# Side-chain choices in a minibinder for a RidA family protein

The target was a RidA family protein from Hyphomicrobiales.

Target sequence: MTGQAKVDDTLLADAAYLPGQVANLTRGASVTAQTNEILERINDMLLREGTDKSEIILANIWLRDLASFEEMNRVWGAWMPDGGTPRRATFEDKNLPPMCAVRIDVAASRKSGGRQIF

Starting minibinder: SRLTPRRVKVIVIDPSGRRKTVYVDGYVDEDGDLIIPEKGFKDEEVKRIVLHEPLLAIIEDVGDEVILTLHLLPQ

In silico complex, binder last:
């Protein structure tokens, strides 16, 4: 057995999964605005799961138009803490919901079984 | 950043553990991020899964190819 299967199974078993997020308030606005809204919501969701964005291990990104990749990526880079380099897959999806330019899901590792230390 | 064309081995694993393997055309940037244009998919079932089903993607670069493992999430 290669190390890949063991690593993948361990990561999935212990991860907090956040289903794909799209903009609600900024639909129809720029990729920058939509990405900011999505990432802020993801940050809040991770905190409720007892983890944070520094623990993100992978992200999937759907863009209506790949021409927006650098704009989305700039927002992502400013949002990620220094040294955070989760693996990402970006997909072009012309069929995102109306006026949505971006969808993002993430998985993050859990800290101490997903509970915060007081 | 610069995009390098890569052959991508896509392994789709459904919740029952069944596997389907296909190859797609994609790109990797300088940071190792995987980028797949819609036309890079040749298998319509895999395209539908990637674009419409809840999933987690795990990316590994093994030199000769990039492996993208897609775990379909239950319900």
């Amino acid at each position: 057995m290669t190390g890949q299967a063991k690593v993948d199974d361990t990561l999935l078993a212990d991860a907090a999964y956040l289903p794909g997020q799209v903009a609600n308030l900024t639909r129809g606005a720029s990729v920058t605005a939509q990405t900011n809204e999505i990432l802020e919501r993801i940050n809040d969701m991770l905190l409720r799961e007892g983890t944070d964005k520094s623990e993100i291990i992978l992200a999937n990104i759907w863009l209506r138009d790949l021409a927006s990749f650098e704009e989305m990526n700039r927002v992502w880079g400013a949002w990620m803490p220094d040294g955070g380099t989760p693996r990402r897959a970006t997909f072009e999806d012309k069929n995102l919901p109306p006026m949505c330019a971006v969808r993002i899901d993430v998985a993050a590792s859990r800290k101490s079984g997903g509970r915060q230390i007081f | 950043s610069r995009l390098t064309p890569r052959r991508v081995k896509v392994i789709v694993i459904d919740p029952s553990g069944r596997r389907k393997t296909v190859y797609v055309d994609g790109y990797v940037d300088e940071d190792g991020d995987l980028i797949i244009p819609e036309k890079g998919f040749k298998d319509e079932e895999v395209k539908r899964i990637v674009l419409h089903e809840p999933l987690l993607a795990i990316i590994e670069d093994v030199g000769d190819e990039v492996i993208l493992t897609l775990h379909l999430l239950p319900q």

All structures and outcomes here were computed predictions, not laboratory measurements.

## The N-terminus and the loop after strand 3

The starting binder served as the reference, to be replaced whenever a design outranked it. The first mutation was serine 1 to lysine, at a residue that had only grazed the target's Glu70. Predicted binding was reduced. The complex could not be modelled with confidence, so no contacts were available to explain why.

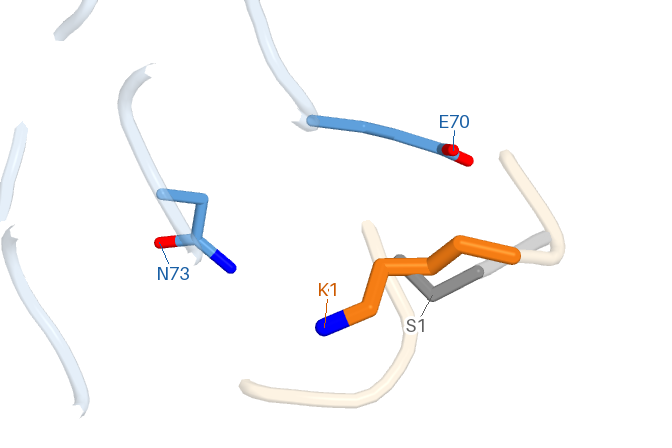
Serine 1 to lysine near the target's Glu70 and Asn73, with the old side chain in gray, the new one in orange and target residues in blue. Only one of the repeated predictions is pictured each time, with dashes for its possible hydrogen bonds; the discussion ignores those that don't recur across predictions.

Next came proline 37 to leucine, in the loop after the binder's third strand, where proline had lightly touched the target's Leu66 and Glu92. This was a poorer predicted binder, with no reliable placement on the target. Proline restricts the backbone, and that stiffness may have held the loop in shape.

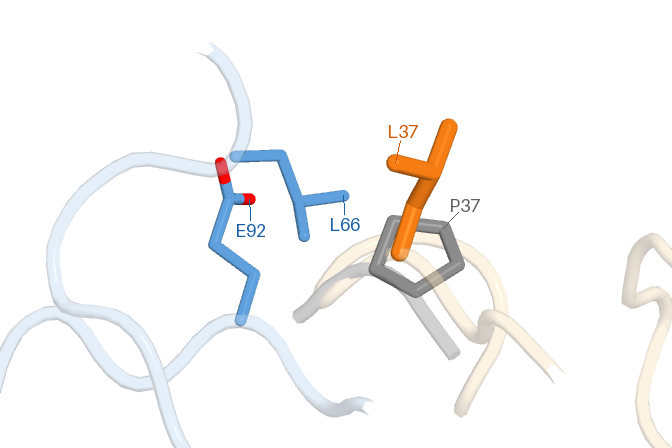
Proline 37 to leucine, beside the target's Leu66 and Glu92.

One design paired glutamate 38 to isoleucine with leucine 55 to isoleucine. Loop residue Glu38 had lain against the target's Glu92 and Lys94, with a backbone hydrogen bond to Glu92, while Leu55 on strand 4 had brushed the target's Asn60 and Asp105. Predicted binding was greatly reduced. The binder's position became uncertain, and the two mutations' effects could not be separated.

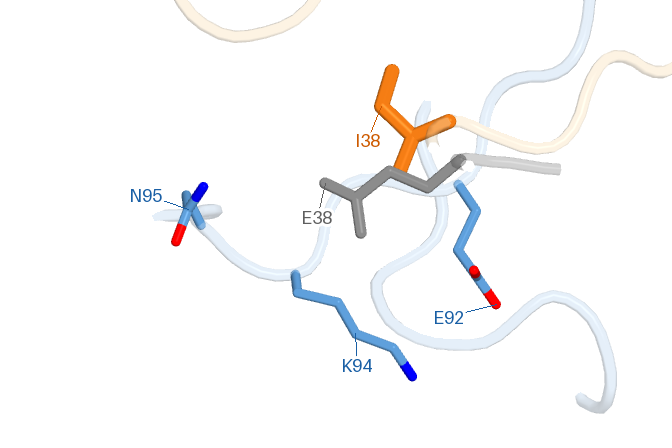
Glutamate 38 to isoleucine, with the target's Glu92, Lys94 and Asn95.

## Along strands 3 and 4

Leucine 56 to glutamine altered a strand 4 residue that had nestled among the target's Leu12, Tyr17 and Leu58. Predicted binding was essentially unchanged, and leucine stayed. Glutamine still reached Leu12 and Tyr17, suggesting that this site could accept a polar side chain and spare the Leu58 contact.

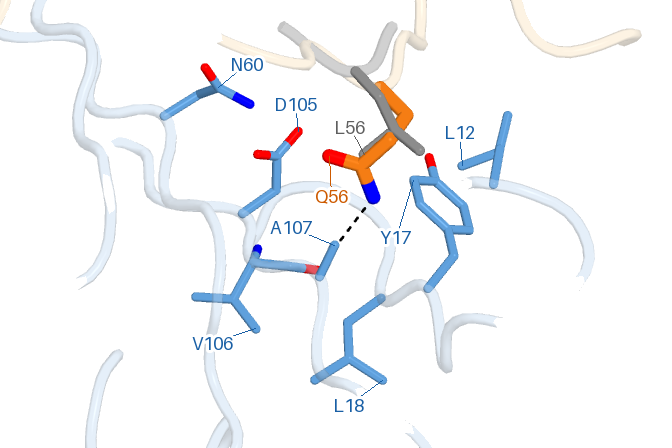
Leucine 56 to glutamine, among target residues including Leu12 and Tyr17.

On strand 3, isoleucine 36 was mutated to lysine. Its backbone had hydrogen-bonded to the backbone of the target's Thr90 and Glu92, and its side chain had rested on Phe91. The mutation was expected to hurt badly. No dependable model of the complex emerged, but burying a charge where the two strands paired was plausibly costly.

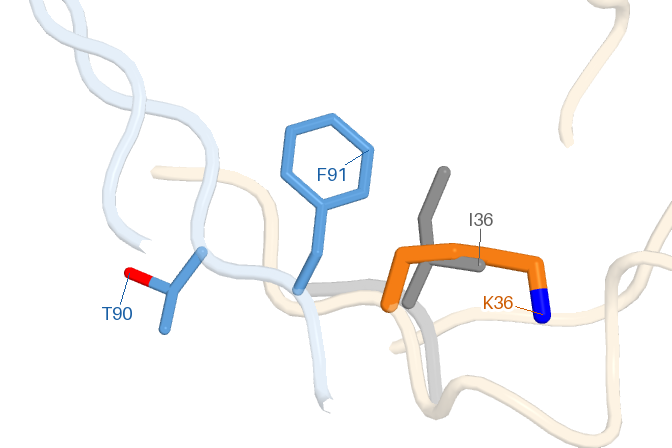
Isoleucine 36 to lysine, opposite the target's Thr90 and Phe91.

Leucine 34 to valine shortened a side chain on the same strand. Leucine had contacted the target's Ala89 while making backbone hydrogen bonds with Arg88 and Thr90. Predicted binding was greatly improved, and this design became the reference. Valine kept the backbone bonds but gave up Ala89. The binder's Asp33 gained a salt bridge to the target's Arg87 and a hydrogen bond to the Arg88 backbone, and the binder's Ile35 met the target's Thr90. Being smaller and well suited to strands, valine probably let the two chains pair more snugly.

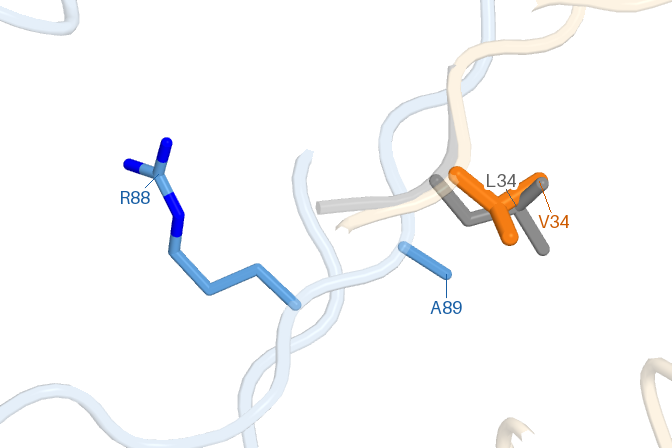
Leucine 34 to valine, opposite the target's Arg88 and Ala89.

## Around the paired strands

Proline 37 to histidine was tried on the Val34 reference, where the proline leaned on the target's Leu66. The result was a poorer predicted binder. Histidine still met Leu66, but the new links from the binder's Asp33 to Arg87 and from Ile35 to Thr90 disappeared. A looser loop may have unsettled the neighbouring strand.

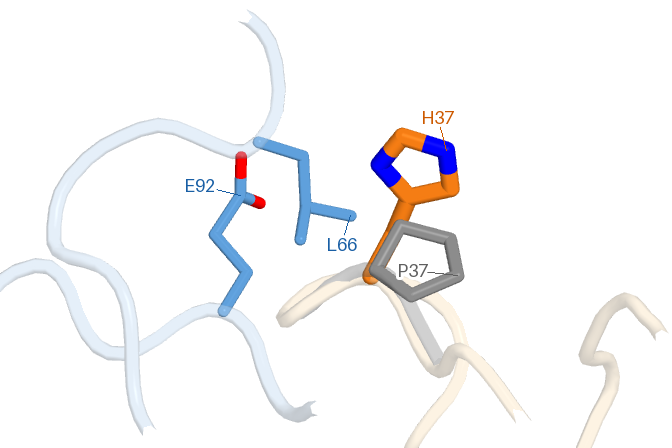
Proline 37 to histidine, near the target's Leu66 and Glu92.

Another design combined proline 37 to aspartate with leucine 68 to tyrosine on strand 5. The old residues had contacted the target's Leu66 and Phe91, respectively. Together the mutations were expected to hurt severely. Tyr68 hydrogen-bonded to the target's Asn60 and touched Ala89 and Phe91, while Asp37 scarcely reached Leu66. Losing proline may have contributed, though neither mutation was tested alone.

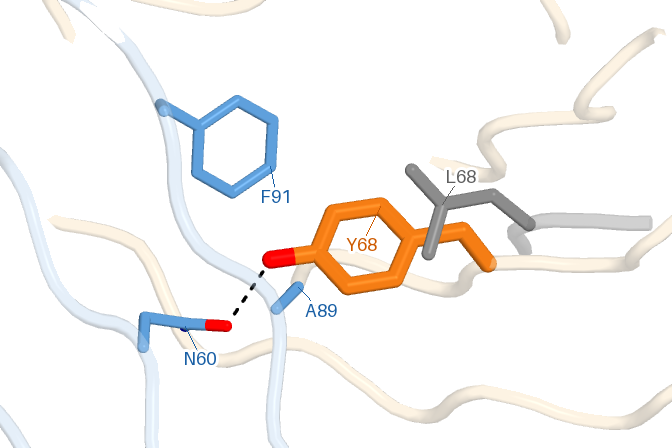
Leucine 68 to tyrosine, with the target's Asn60, Ala89 and Phe91.

Proline 37 to isoleucine put a branched hydrocarbon in place of the ring that sat against the target's Leu66. Predicted binding was sharply reduced. The Leu66 contact survived, although the binder's Asp33 lost its salt bridge to the target's Arg87. Hydrophobic contact apparently could not substitute for proline's backbone geometry.

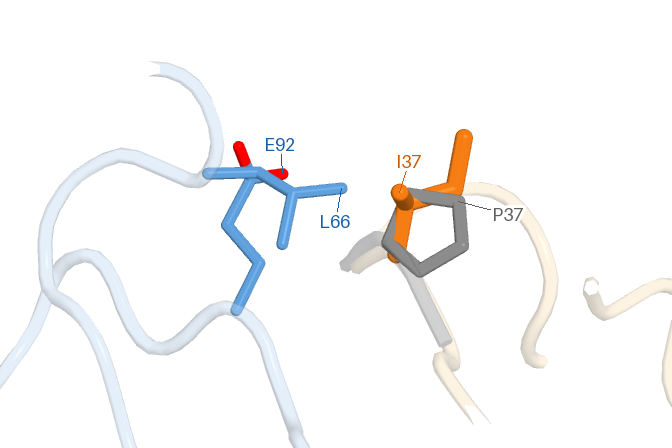
Proline 37 to isoleucine, next to the target's Leu66 and Glu92.

Glutamate 38 to lysine reversed a charge. The glutamate had touched the target's Glu92 and Lys94 and lain close to its similarly charged Asp93. This design was a much poorer predicted binder. Lysine retained the packing and the backbone bond to Glu92, so the contacts did not explain the drop. Repulsion from the target's Lys94 was one possibility.

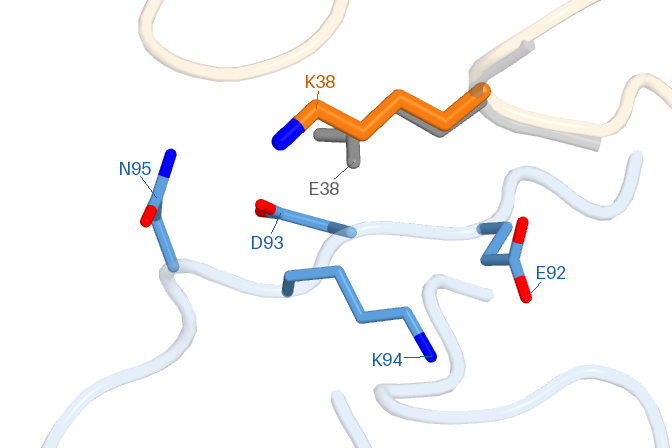
Glutamate 38 to lysine, beside the target's Glu92, Asp93 and Lys94.

In the loop before strand 3, aspartate 31 to tryptophan replaced a residue with a backbone hydrogen bond to the target's Arg87. Predicted binding stayed about level, and the mutation was not kept. Tryptophan only skimmed Arg87, which suggested that the bond was dispensable.

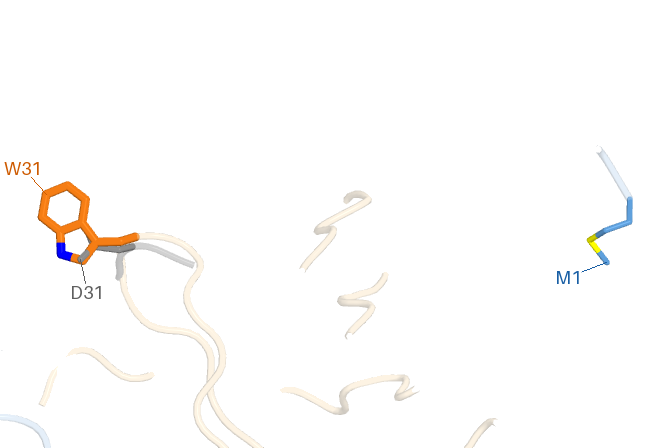
Aspartate 31 to tryptophan, with the target's Met1.

At the N-terminus, serine 1 was mutated to arginine. In this reference, serine had made a backbone hydrogen bond to the target's Glu70. The mutation was expected to hurt a great deal. Arginine lay against the target's Phe69 and formed a salt bridge with Glu70, but the binder's Asp33 lost its links to the target's Arg87 and the Arg88 backbone. As lysine had also fared poorly, a positive side chain here may have pulled the binder out of alignment.

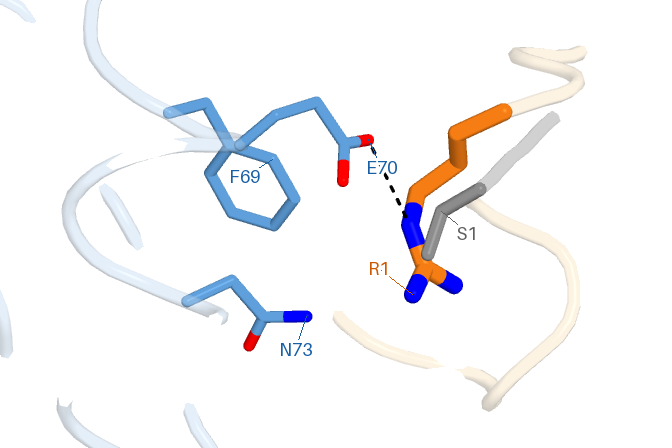
Serine 1 to arginine, near the target's Phe69, Glu70 and Asn73.

## Facing the target's sheet

Alanine 57 to serine added a hydroxyl on strand 4, where alanine had made only faint contact with the target's Leu58, Asn60 and Ala89. Predicted binding was improved, and Ser57 joined Val34 in the reference. Serine hydrogen-bonded to Asn60, probably giving that amide a partner with little added bulk. The salt bridge between the binder's Asp33 and the target's Arg87 vanished here too, so its loss alone was unlikely to explain the earlier setbacks.

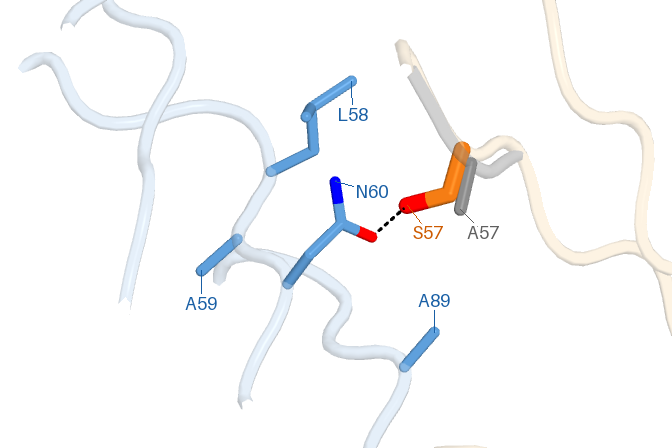
Alanine 57 to serine, among the target's Leu58, Asn60 and Ala89.

Glycine 32 to tryptophan enlarged the first residue of strand 3, which had just reached the target's Arg87. This made a poorer predicted binder. Tryptophan settled against Arg87, but the binder's Asp33 lost its hydrogen bond to the target's Arg88 backbone. The strand may have needed glycine's small size or flexibility.

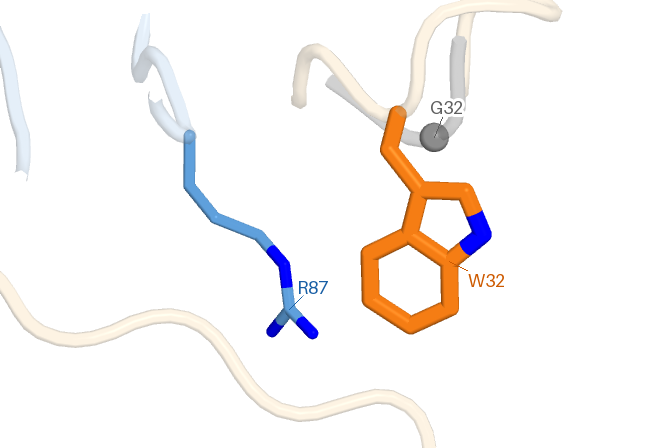
Glycine 32 to tryptophan, beside the target's Arg87.

Isoleucine 36 to serine placed a small polar group where isoleucine had covered the target's Phe91 and paired with Thr90 and Glu92. Predicted binding was strongly reduced. Both backbone bonds and a contact with Phe91 remained, but serine presumably buried much less of the aromatic ring.

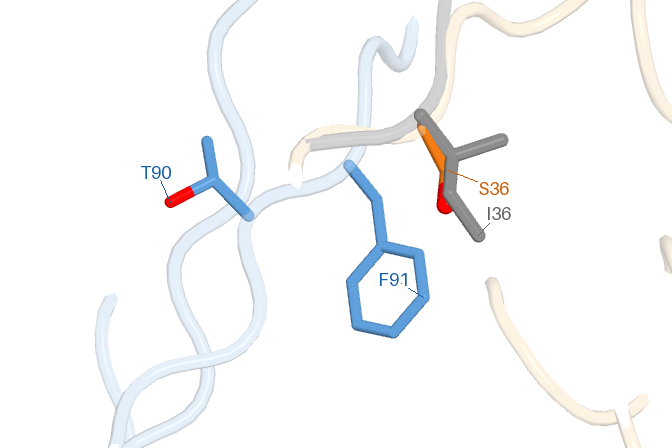
Isoleucine 36 to serine, facing the target's Thr90 and Phe91.

Isoleucine 36 to leucine moved the branch point of that same side chain over the target's Phe91. Predicted binding was about unchanged, so isoleucine remained. Leucine preserved the backbone pairing and the ring contact. Taken with lysine and serine, this suggested that hydrophobic bulk mattered more than exact shape.

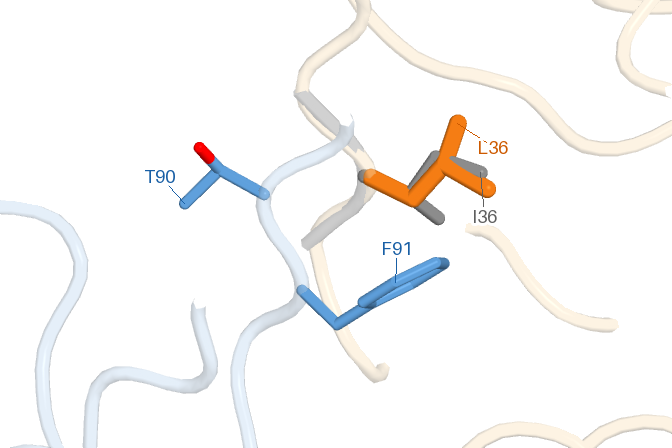
Isoleucine 36 to leucine, facing the target's Thr90 and Phe91.

## The chain ends and strand 4

Leucine 3 to isoleucine and leucine 73 to valine were made together, near opposite ends of the binder. Leu3 had grazed the target's Phe69, and Leu73 had rested on its Tyr17. The pair was expected neither to help nor to hurt and was set aside. Ile3 had no consistent contact, while Val73 still met Tyr17, so both sites seemed tolerant of conservative swaps.

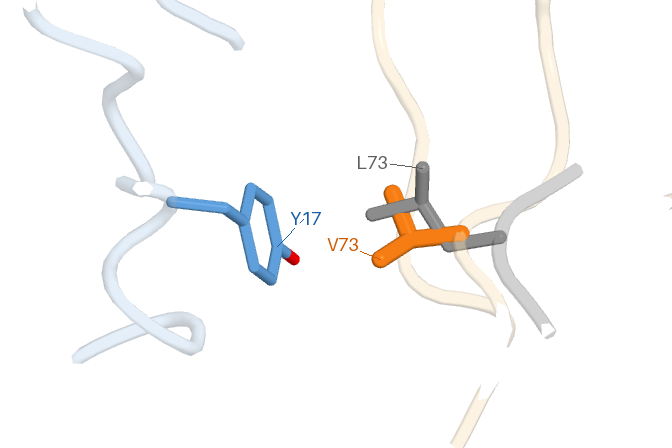
Leucine 73 to valine, next to the target's Tyr17.

Serine 1 to methionine came with proline 54 to aspartate, just before strand 4. Serine had lightly touched the target's Glu70, and proline had lain against its Tyr17. Predicted binding was little changed, and the reference stood. Met1 contacted the target's Phe69 and Glu70, whereas Asp54 left Tyr17 and sat near the target's negatively charged Asp105. A gain and a loss may have cancelled, or both mutations may have been neutral.

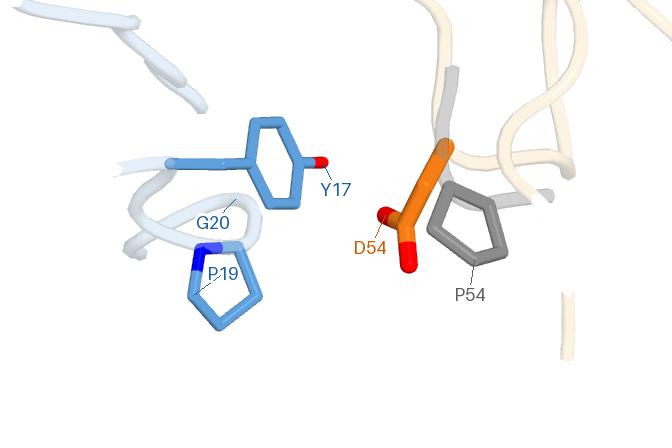
Proline 54 to aspartate, with the target's Tyr17, Pro19 and Gly20.

On strand 4, leucine 55 to phenylalanine was combined with glutamate 60 to arginine. Leu55 had made a backbone hydrogen bond to the target's Asn60, and Glu60 had brushed its Gln4. This was a better predicted binder, and both mutations were kept. Phe55 retained the bond and packed against the target's Asn60, Trp62 and Phe91. The binder's Arg60 hardly touched the target's Arg87, but neighbouring Asp61 gained a salt bridge to it. Aromatic packing was a plausible contributor, although the credit could not be divided.

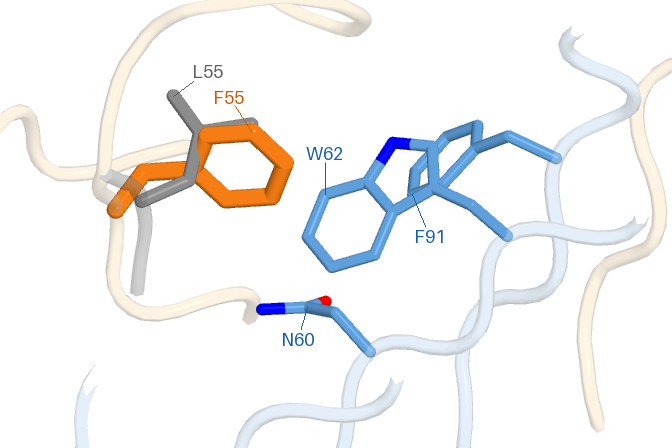
Leucine 55 to phenylalanine, among the target's Asn60, Trp62 and Phe91.

## The whole interface

The best design carried leucine 34 to valine, leucine 55 to phenylalanine, alanine 57 to serine and glutamate 60 to arginine. It was a far better predicted binder than the start, with a confidently modelled interface.

Final sequence: SRLTPRRVKVIVIDPSGRRKTVYVDGYVDEDGDVIIPEKGFKDEEVKRIVLHEPFLSIIRDVGDEVILTLHLLPQ

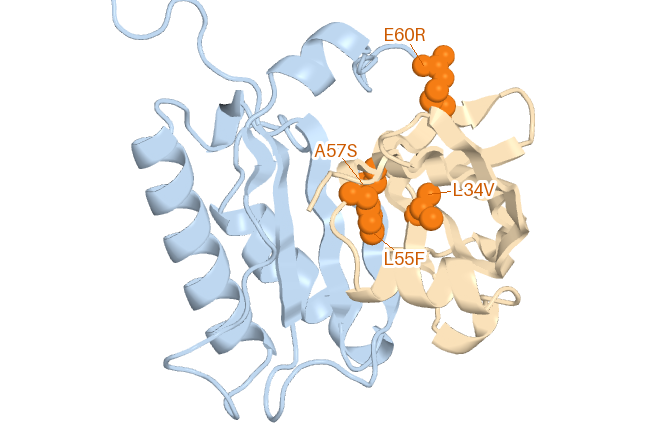
The final complex, with the target in pale blue, the binder in pale orange and side chains that differ from the start as orange spheres.

The predictions favored a binder strand paired backbone to backbone with the target's Arg88, Thr90 and Glu92. On the binder, that meant a compact valine at 34 and isoleucine or leucine at 36 to cover the target's Phe91, flanked by Gly32, Pro37 and Glu38. On strand 4, they favored a small hydrogen-bonding side chain at 57 for the target's Asn60, and an aromatic ring at 55 beside the target's Trp62 and Phe91, though that ring was tested only with Arg60. Binder positions 31 and 56 appeared more forgiving.

The choices to avoid, by these predictions, were a positive side chain at binder position 1, tryptophan's bulk at 32, a charged or small polar residue at 36, replacement of proline 37, and charge reversal at 38. Extra contacts or seemingly complementary charges were not enough on their own to improve predicted binding.